User: Which surface of the target, a DUF2383 domain-containing protein from Robinsoniella, does this 64-residue minibinder cover?

Target: MITNAEQEILYGICKESKTALLDIHTILSKVYDDELALDLNLQAARYSRLEEKAADSLREKGISDTALKLGDRTKRWASLQAGTVFNVSTSHIADMMIQKKEERLTEVKKTVDHNPVVHNMVYELAEEFLGFEEDTIRILKSYL

Starting binder: DESERRDRAAAEELVRSSGDLGLPPSFRRILERAQAEAERGELTLEEYLAVFRPVLARFRARRR

Predicted complex (target, then binder):
Amino acid sequence: MITNAEQEILYGICKESKTALLDIHTILSKVYDDELALDLNLQAARYSRLEEKAADSLREKGISDTALKLGDRTKRWASLQAGTVFNVSTSHIADMMIQKKEERLTEVKKTVDHNPVVHNMVYELAEEFLGFEEDTIRILKSYL
Amino acid sequence: DESERRDRAAAEELVRSSGDLGLPPSFRRILERAQAEAERGELTLEEYLAVFRPVLARFRARRR
């Protein structure tokens, strides 16, 4: 049986991963830089996996998985290949994505701070999410 | 599993062909990062292939 704190953290990770996937999907059509497009596609893959891990944990604890489904990850990632318009600079795209990542980092940190849990799989998944955001902010800064 | 063996062979071919194609060092760096993520269980081999294969096809088309 999961605690309310564990449920809040897992739901937060799932929600923020979904939001990040939508953000990447929205911007990929504007990315001309092949290297940034590849990095963003890889990040989309990571968010989809993080969302799935959170959804699986909720499902194992008795929470319905129907509210969290996003469809076939493999087909979605194949469709995220960049098709871009040249009129948006690489550094502007990177800056926008960094700002969104900082917002997500803040929201998940707040959720974790307000919902203390023991060092279990939920804690480790939260640490994976936070570390991923921090690492990818660093990666995106190389495009500024 | 035959599917996994096929995927592994495809991934190995992608690594070999990236060197032969003369991809920019930044592409190699991204490929290495994705491989490390797959080794840690943060990305499956199937996900890795889905990200990389279309980008290589696009890169080949632009070199012509």

Reply: It covers a mostly helical face, where the target's hydrophobic Leu38 and Leu42 lie between acidic Asp34, Glu35 and Asp39 and basic Arg46 and Arg49. Every structure here, like every gain, loss or tie, is computed rather than measured.

User: Call the best binder at each step the parent. Does Arg33→Ile outperform it?

Reply: No, it is predicted to underperform. Arg33, in binder helix 2, forms a salt bridge with target Asp39 and rests against target Ile139. Isoleucine cannot pair with that charge, a plausible cause, though the variant has no reliable placement.

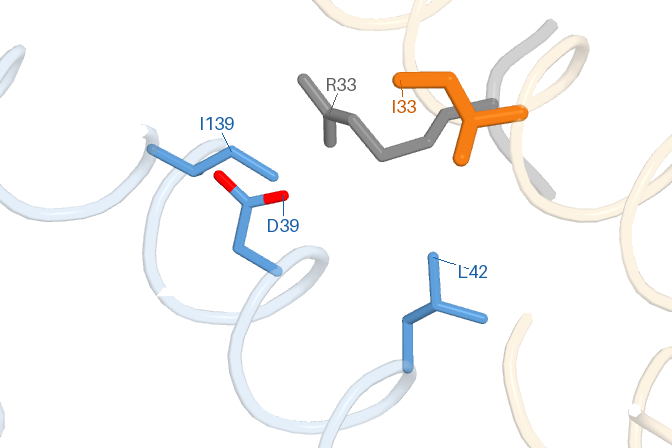
Arg33→Ile, with the old side chain gray, the new one orange, and target Asp39, Leu42 and Ile139 blue. Throughout, dashed lines are the polar contacts of just the one model drawn; only those that persist from model to model count as bonds in the text.

User: Is it true that Glu37→Ser leaves binding unaffected?

Reply: Yes, predicted binding is essentially unaffected, so the parent stays. Glu37, in binder helix 2, makes a salt bridge to target Arg46, which serine only grazes. Binder Glu42 also pairs with that arginine and may cover the loss.

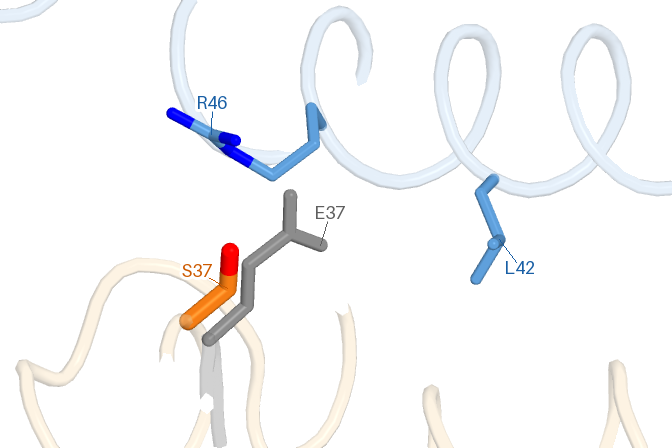
Glu37→Ser with target Leu42 and Arg46.

User: How's binding affected by Ala34→Ser?

Reply: It isn't, really, in the prediction, and the parent stays. Either small side chain fits against target Leu42 from helix 2.

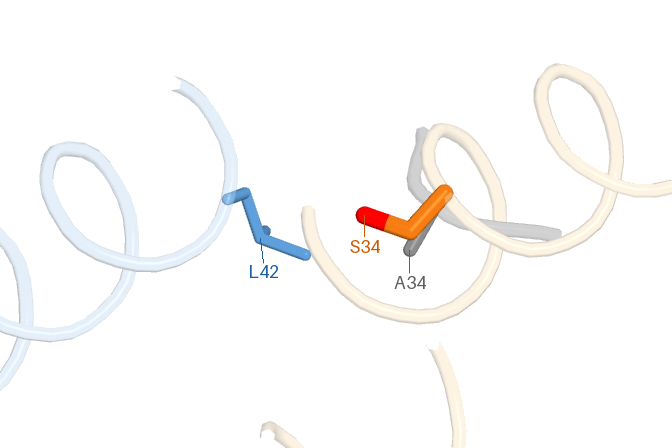
Ala34→Ser with target Leu42.

User: Does Pro24→Thr + Glu42→Asp + Glu47→Trp reduce binding?

Reply: Yes, it reduces predicted binding. In the parent, loop residue Pro24 brushes target Glu35, loop residue Glu42 pairs with target Arg46, and Glu47 in helix 3 pairs with target Arg49. Shortening one acid and removing the other could weaken those pairings, but the variant's pose is uncertain and no change is isolated.

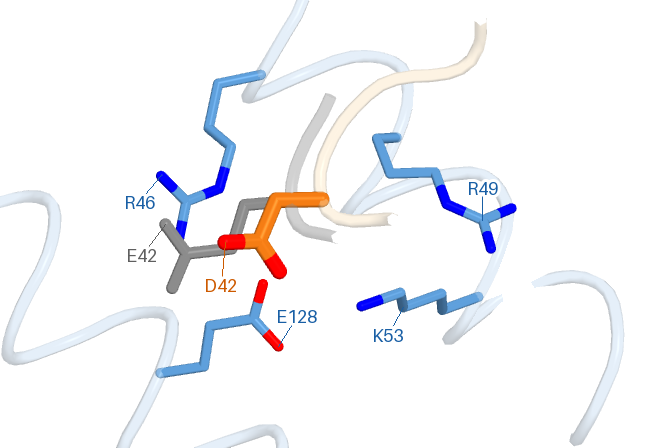
Glu42→Asp with target Arg46, Arg49, Lys53 and Glu128.

User: Imagine the parent with only Glu46→Asp. How does its affinity compare?

Reply: Computed affinity is comparable, and the change is not kept. Neither acid at this helix 3 position holds a lasting contact with the target.

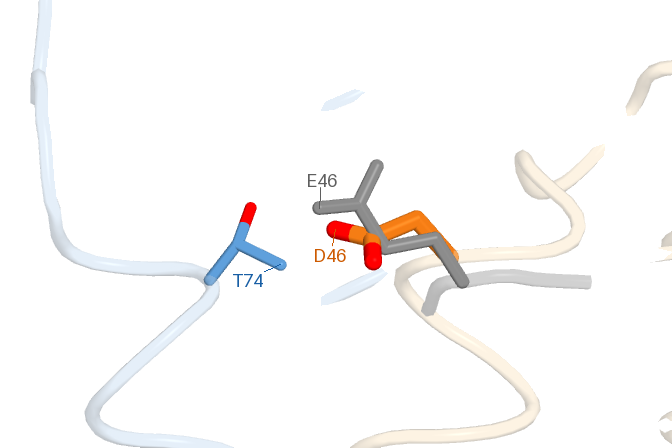
Glu46→Asp with target Thr74.

User: Does Val51→Tyr reduce affinity?

Reply: Yes, it is expected to. Val51, in binder helix 3, nestles against target Asn41 and Leu42. Tyrosine may be too bulky there, although no dependable pose confirms this.

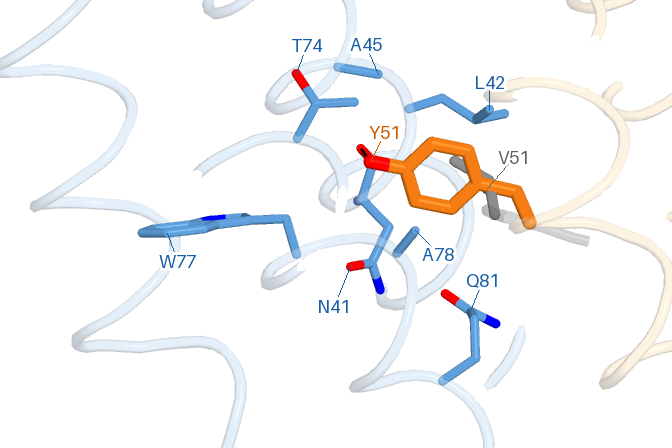
Val51→Tyr with target residues including Asn41, Leu42, Ala45 and Trp77.

User: Does Glu42→Trp outperform the parent?

Reply: No, they are predicted to perform alike, so glutamate stays. Tryptophan still lies against target Arg46, losing the salt bridge but also removing a negative charge near target Glu128. Those effects may cancel.

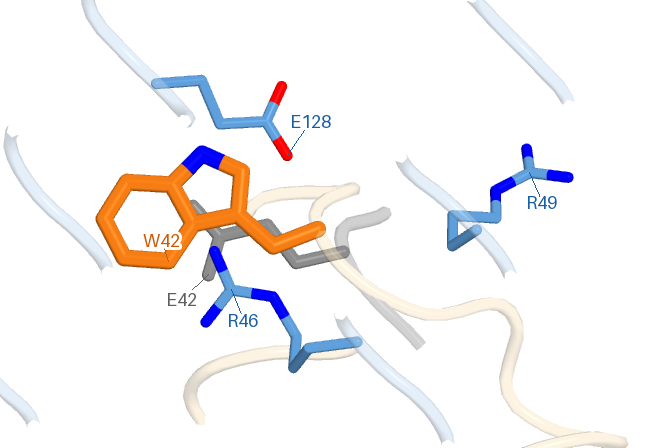
Glu42→Trp with target Arg46, Arg49 and Glu128.

User: Is it true that Glu37→Ala + Glu42→Arg + Ala50→Thr leaves binding unaffected?

Reply: No, modelled binding drops. Both binder acids that pair with target Arg46 disappear, and a positive charge arrives, while Ala50 in binder helix 3 has no stable contact to lose. Charge mismatch seems likely, but the changes come together and the variant cannot be placed reliably.

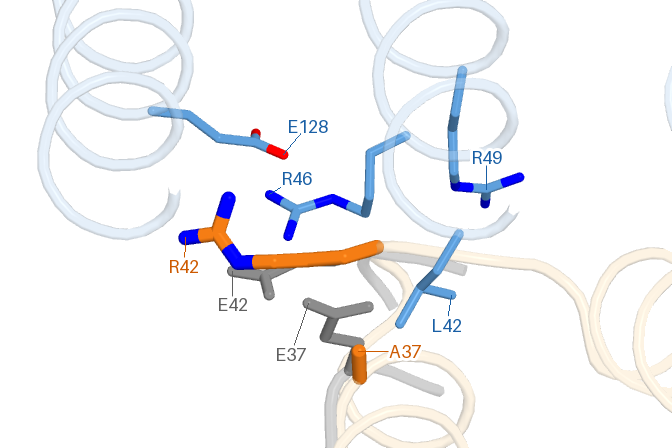
Glu42→Arg and Glu37→Ala overlaid on the parent's pose, with target Leu42, Arg46, Arg49 and Glu128.

User: How's binding affected by Pro54→Val?

Reply: Positively, by a large predicted margin, and this becomes the parent. Proline makes no steady contact, whereas valine sits against target Asn41. Removing a proline may also regularize helix 3, since valine can donate a backbone hydrogen bond. Other contacts shift: binder Arg33 reaches target Leu42, for example, while binder Phe52 leaves target Leu38.

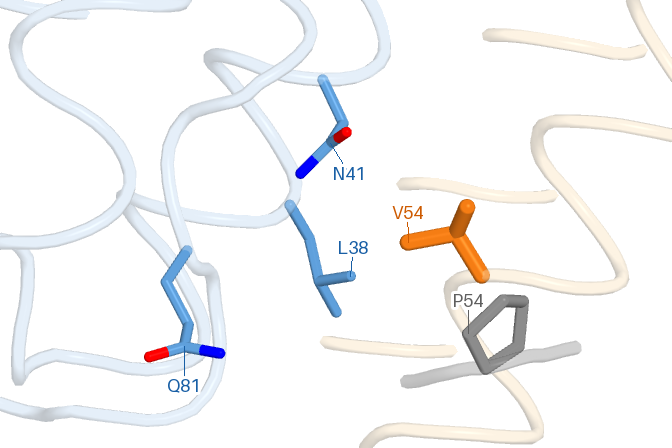
Pro54→Val with target Leu38, Asn41 and Gln81.

User: Does Glu37→Arg reduce binding?

Reply: Yes, predicted binding falls sharply. An acid paired with target Arg46 becomes a positive residue, and no trustworthy pose emerges. Since serine is tolerated here in the earlier parent, repulsion or bulk probably matters more than the lost salt bridge.

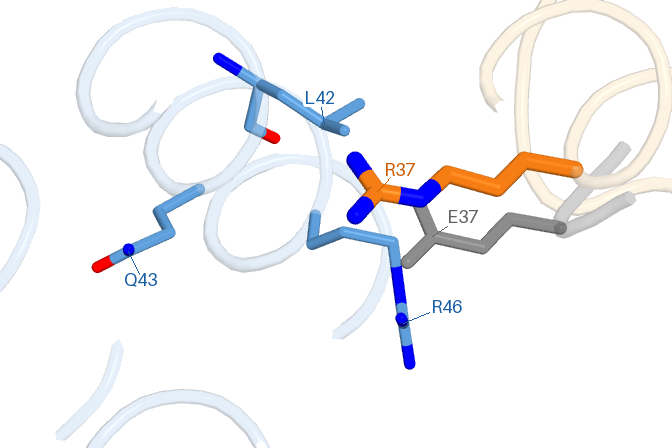
Glu37→Arg overlaid on the parent's pose, with target Leu42, Gln43 and Arg46.

User: Imagine the parent with Glu37→Asp + Glu47→Gln + Leu49→Val. How does its affinity compare?

Reply: Predicted affinity is higher, and all three changes carry forward. Binder Asp37 preserves the salt bridge to target Arg46. Binder Gln47 still leans on target Arg49, giving up that salt bridge but replacing a like-charge encounter with target Glu52 by a hydrogen bond. Binder position 49, in helix 3, has no persistent contact either way. Relieved repulsion may help, but no single change can take the credit.

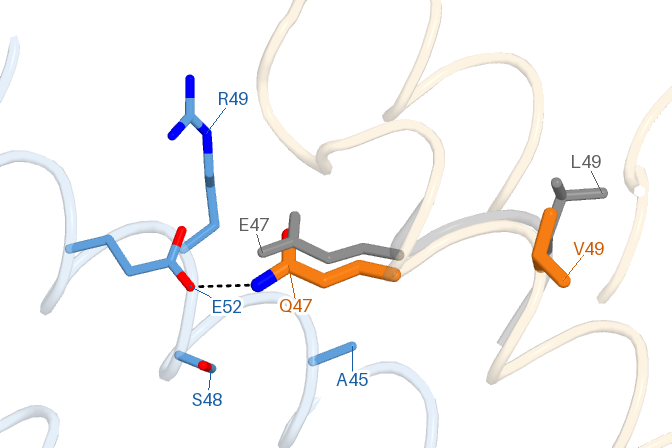
Glu47→Gln and Leu49→Val with target Ala45, Ser48, Arg49 and Glu52.

User: Does Glu42→Pro + Thr44→Val + Val54→Pro reduce affinity?

Reply: Yes, computed affinity drops greatly. The parent's Glu42 pairs with target Arg46, its loop residue Thr44 touches target Arg49, and its Val54 meets target Asn41. Restoring Pro54 undoes an earlier gain and probably contributes, but the loop changes may too, and the variant's placement is unresolved.

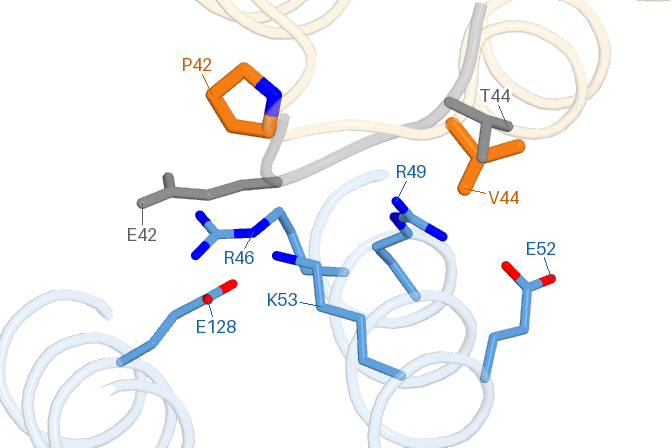
Glu42→Pro and Thr44→Val overlaid on the parent's pose, with target Arg46, Arg49, Glu52, Lys53 and Glu128.

User: Does Arg58→Phe outperform the parent?

Reply: No, they are modelled as binding alike, so arginine stays. From helix 3, both side chains contact target Asp34 and Leu38. Phenylalanine loses the salt bridge to that aspartate but reaches target Ala37, perhaps an even trade.

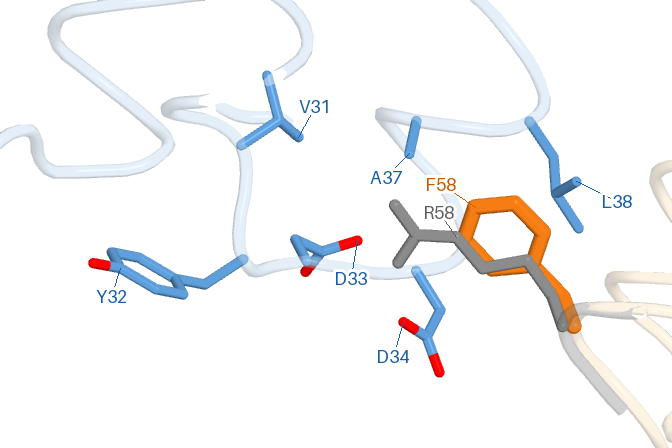
Arg58→Phe with target residues including Asp34, Ala37 and Leu38.

User: Is it true that Gly41→His leaves binding unaffected?

Reply: Yes, essentially no effect is predicted, and glycine stays. This binder loop position keeps its backbone hydrogen bond to target Lys53 and loses the one to target Arg49, which appears dispensable.

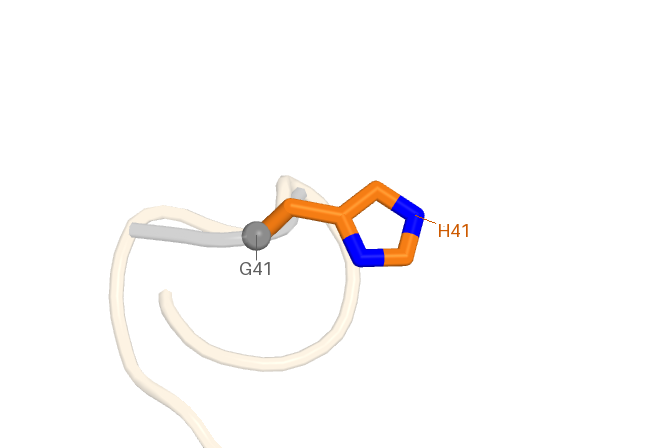
Gly41→His, with no target residue close enough to draw.

User: How's binding affected by Ser17→Glu?

Reply: Positively, according to the prediction, making this the new parent. Neither residue, in binder helix 1, steadily touches the target, so the contacts do not explain the gain.

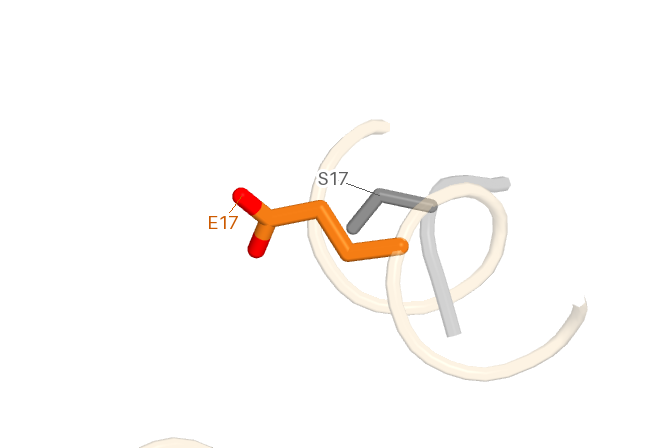
Ser17→Glu, with no target residue near enough to show.

User: Does Ile30→Ala reduce binding?

Reply: Yes, a large reduction is predicted. Ile30, in binder helix 2, presses against target Leu38 and Asp39, while alanine reaches only the leucine. Among other shifts, binder Val51 loses target Leu42 and binder Arg58 loses target Leu38, suggesting that the smaller side chain loosens the hydrophobic centre.

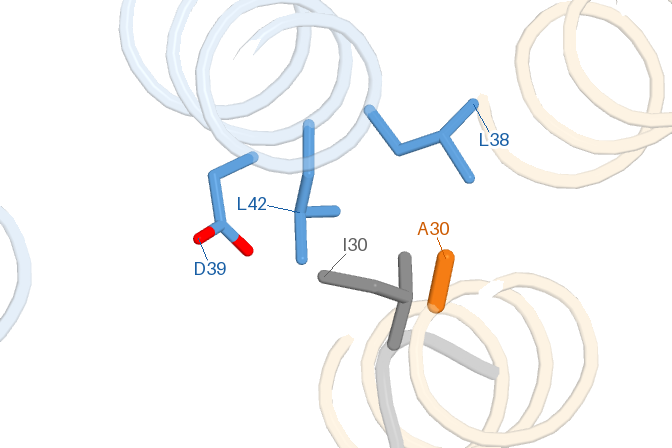
Ile30→Ala with target Leu38, Asp39 and Leu42.

User: Imagine the parent with only Arg62→Leu. How does its affinity compare?

Reply: Expected affinity is roughly unchanged, so the parent stays. Arg62, late in binder helix 3, forms a salt bridge with target Asp34, which leucine scarcely reaches. Meanwhile, target Glu35 swaps a hydrogen bond from binder Ser26 for a salt bridge with binder Arg29, possibly compensating.

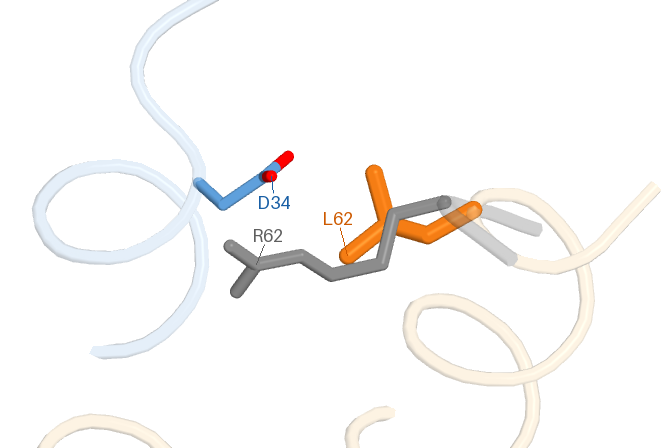
Arg62→Leu with target Asp34.

User: Which design is best overall?

Reply: The one carrying Ser17→Glu + Glu37→Asp + Glu47→Gln + Leu49→Val + Pro54→Val. It is predicted to bind far better than the start, with a confidently modelled interface.

Final binder: DESERRDRAAAEELVRESGDLGLPPSFRRILERAQADAERGELTLEQYVAVFRVVLARFRARRR

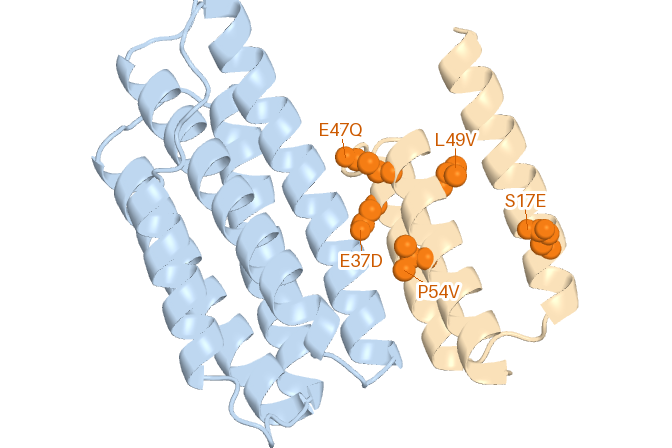
The final complex, with the target pale blue, the binder pale orange, and side chains that differ from the start as orange spheres.

User: What does this target want from a binder?

Reply: The predictions favor hydrophobic cover for target Leu38 and Leu42, supplied by binder Phe27, Ile30, Val51 and Val55. Size appears to matter: isoleucine beats alanine at 30, while valine beats tyrosine at 51. At binder position 54, beside target Asn41, valine is strongly favored over proline.

Around that centre, they favor complementary charge: binder Arg33 facing target Asp39, and an acid at binder position 37 or 42 facing target Arg46. Neutral binder Gln47 seems to suit the mixed charges of target Arg49 and Glu52, though its benefit is never isolated, and binder Glu17 helps for reasons unknown. The salt bridges from binder Arg58 and Arg62 look individually replaceable.

Avoid arginine at binder position 37, proline at 54, a large aromatic at 51, a small side chain at 30, and trading the charge at 33 for a hydrophobic residue.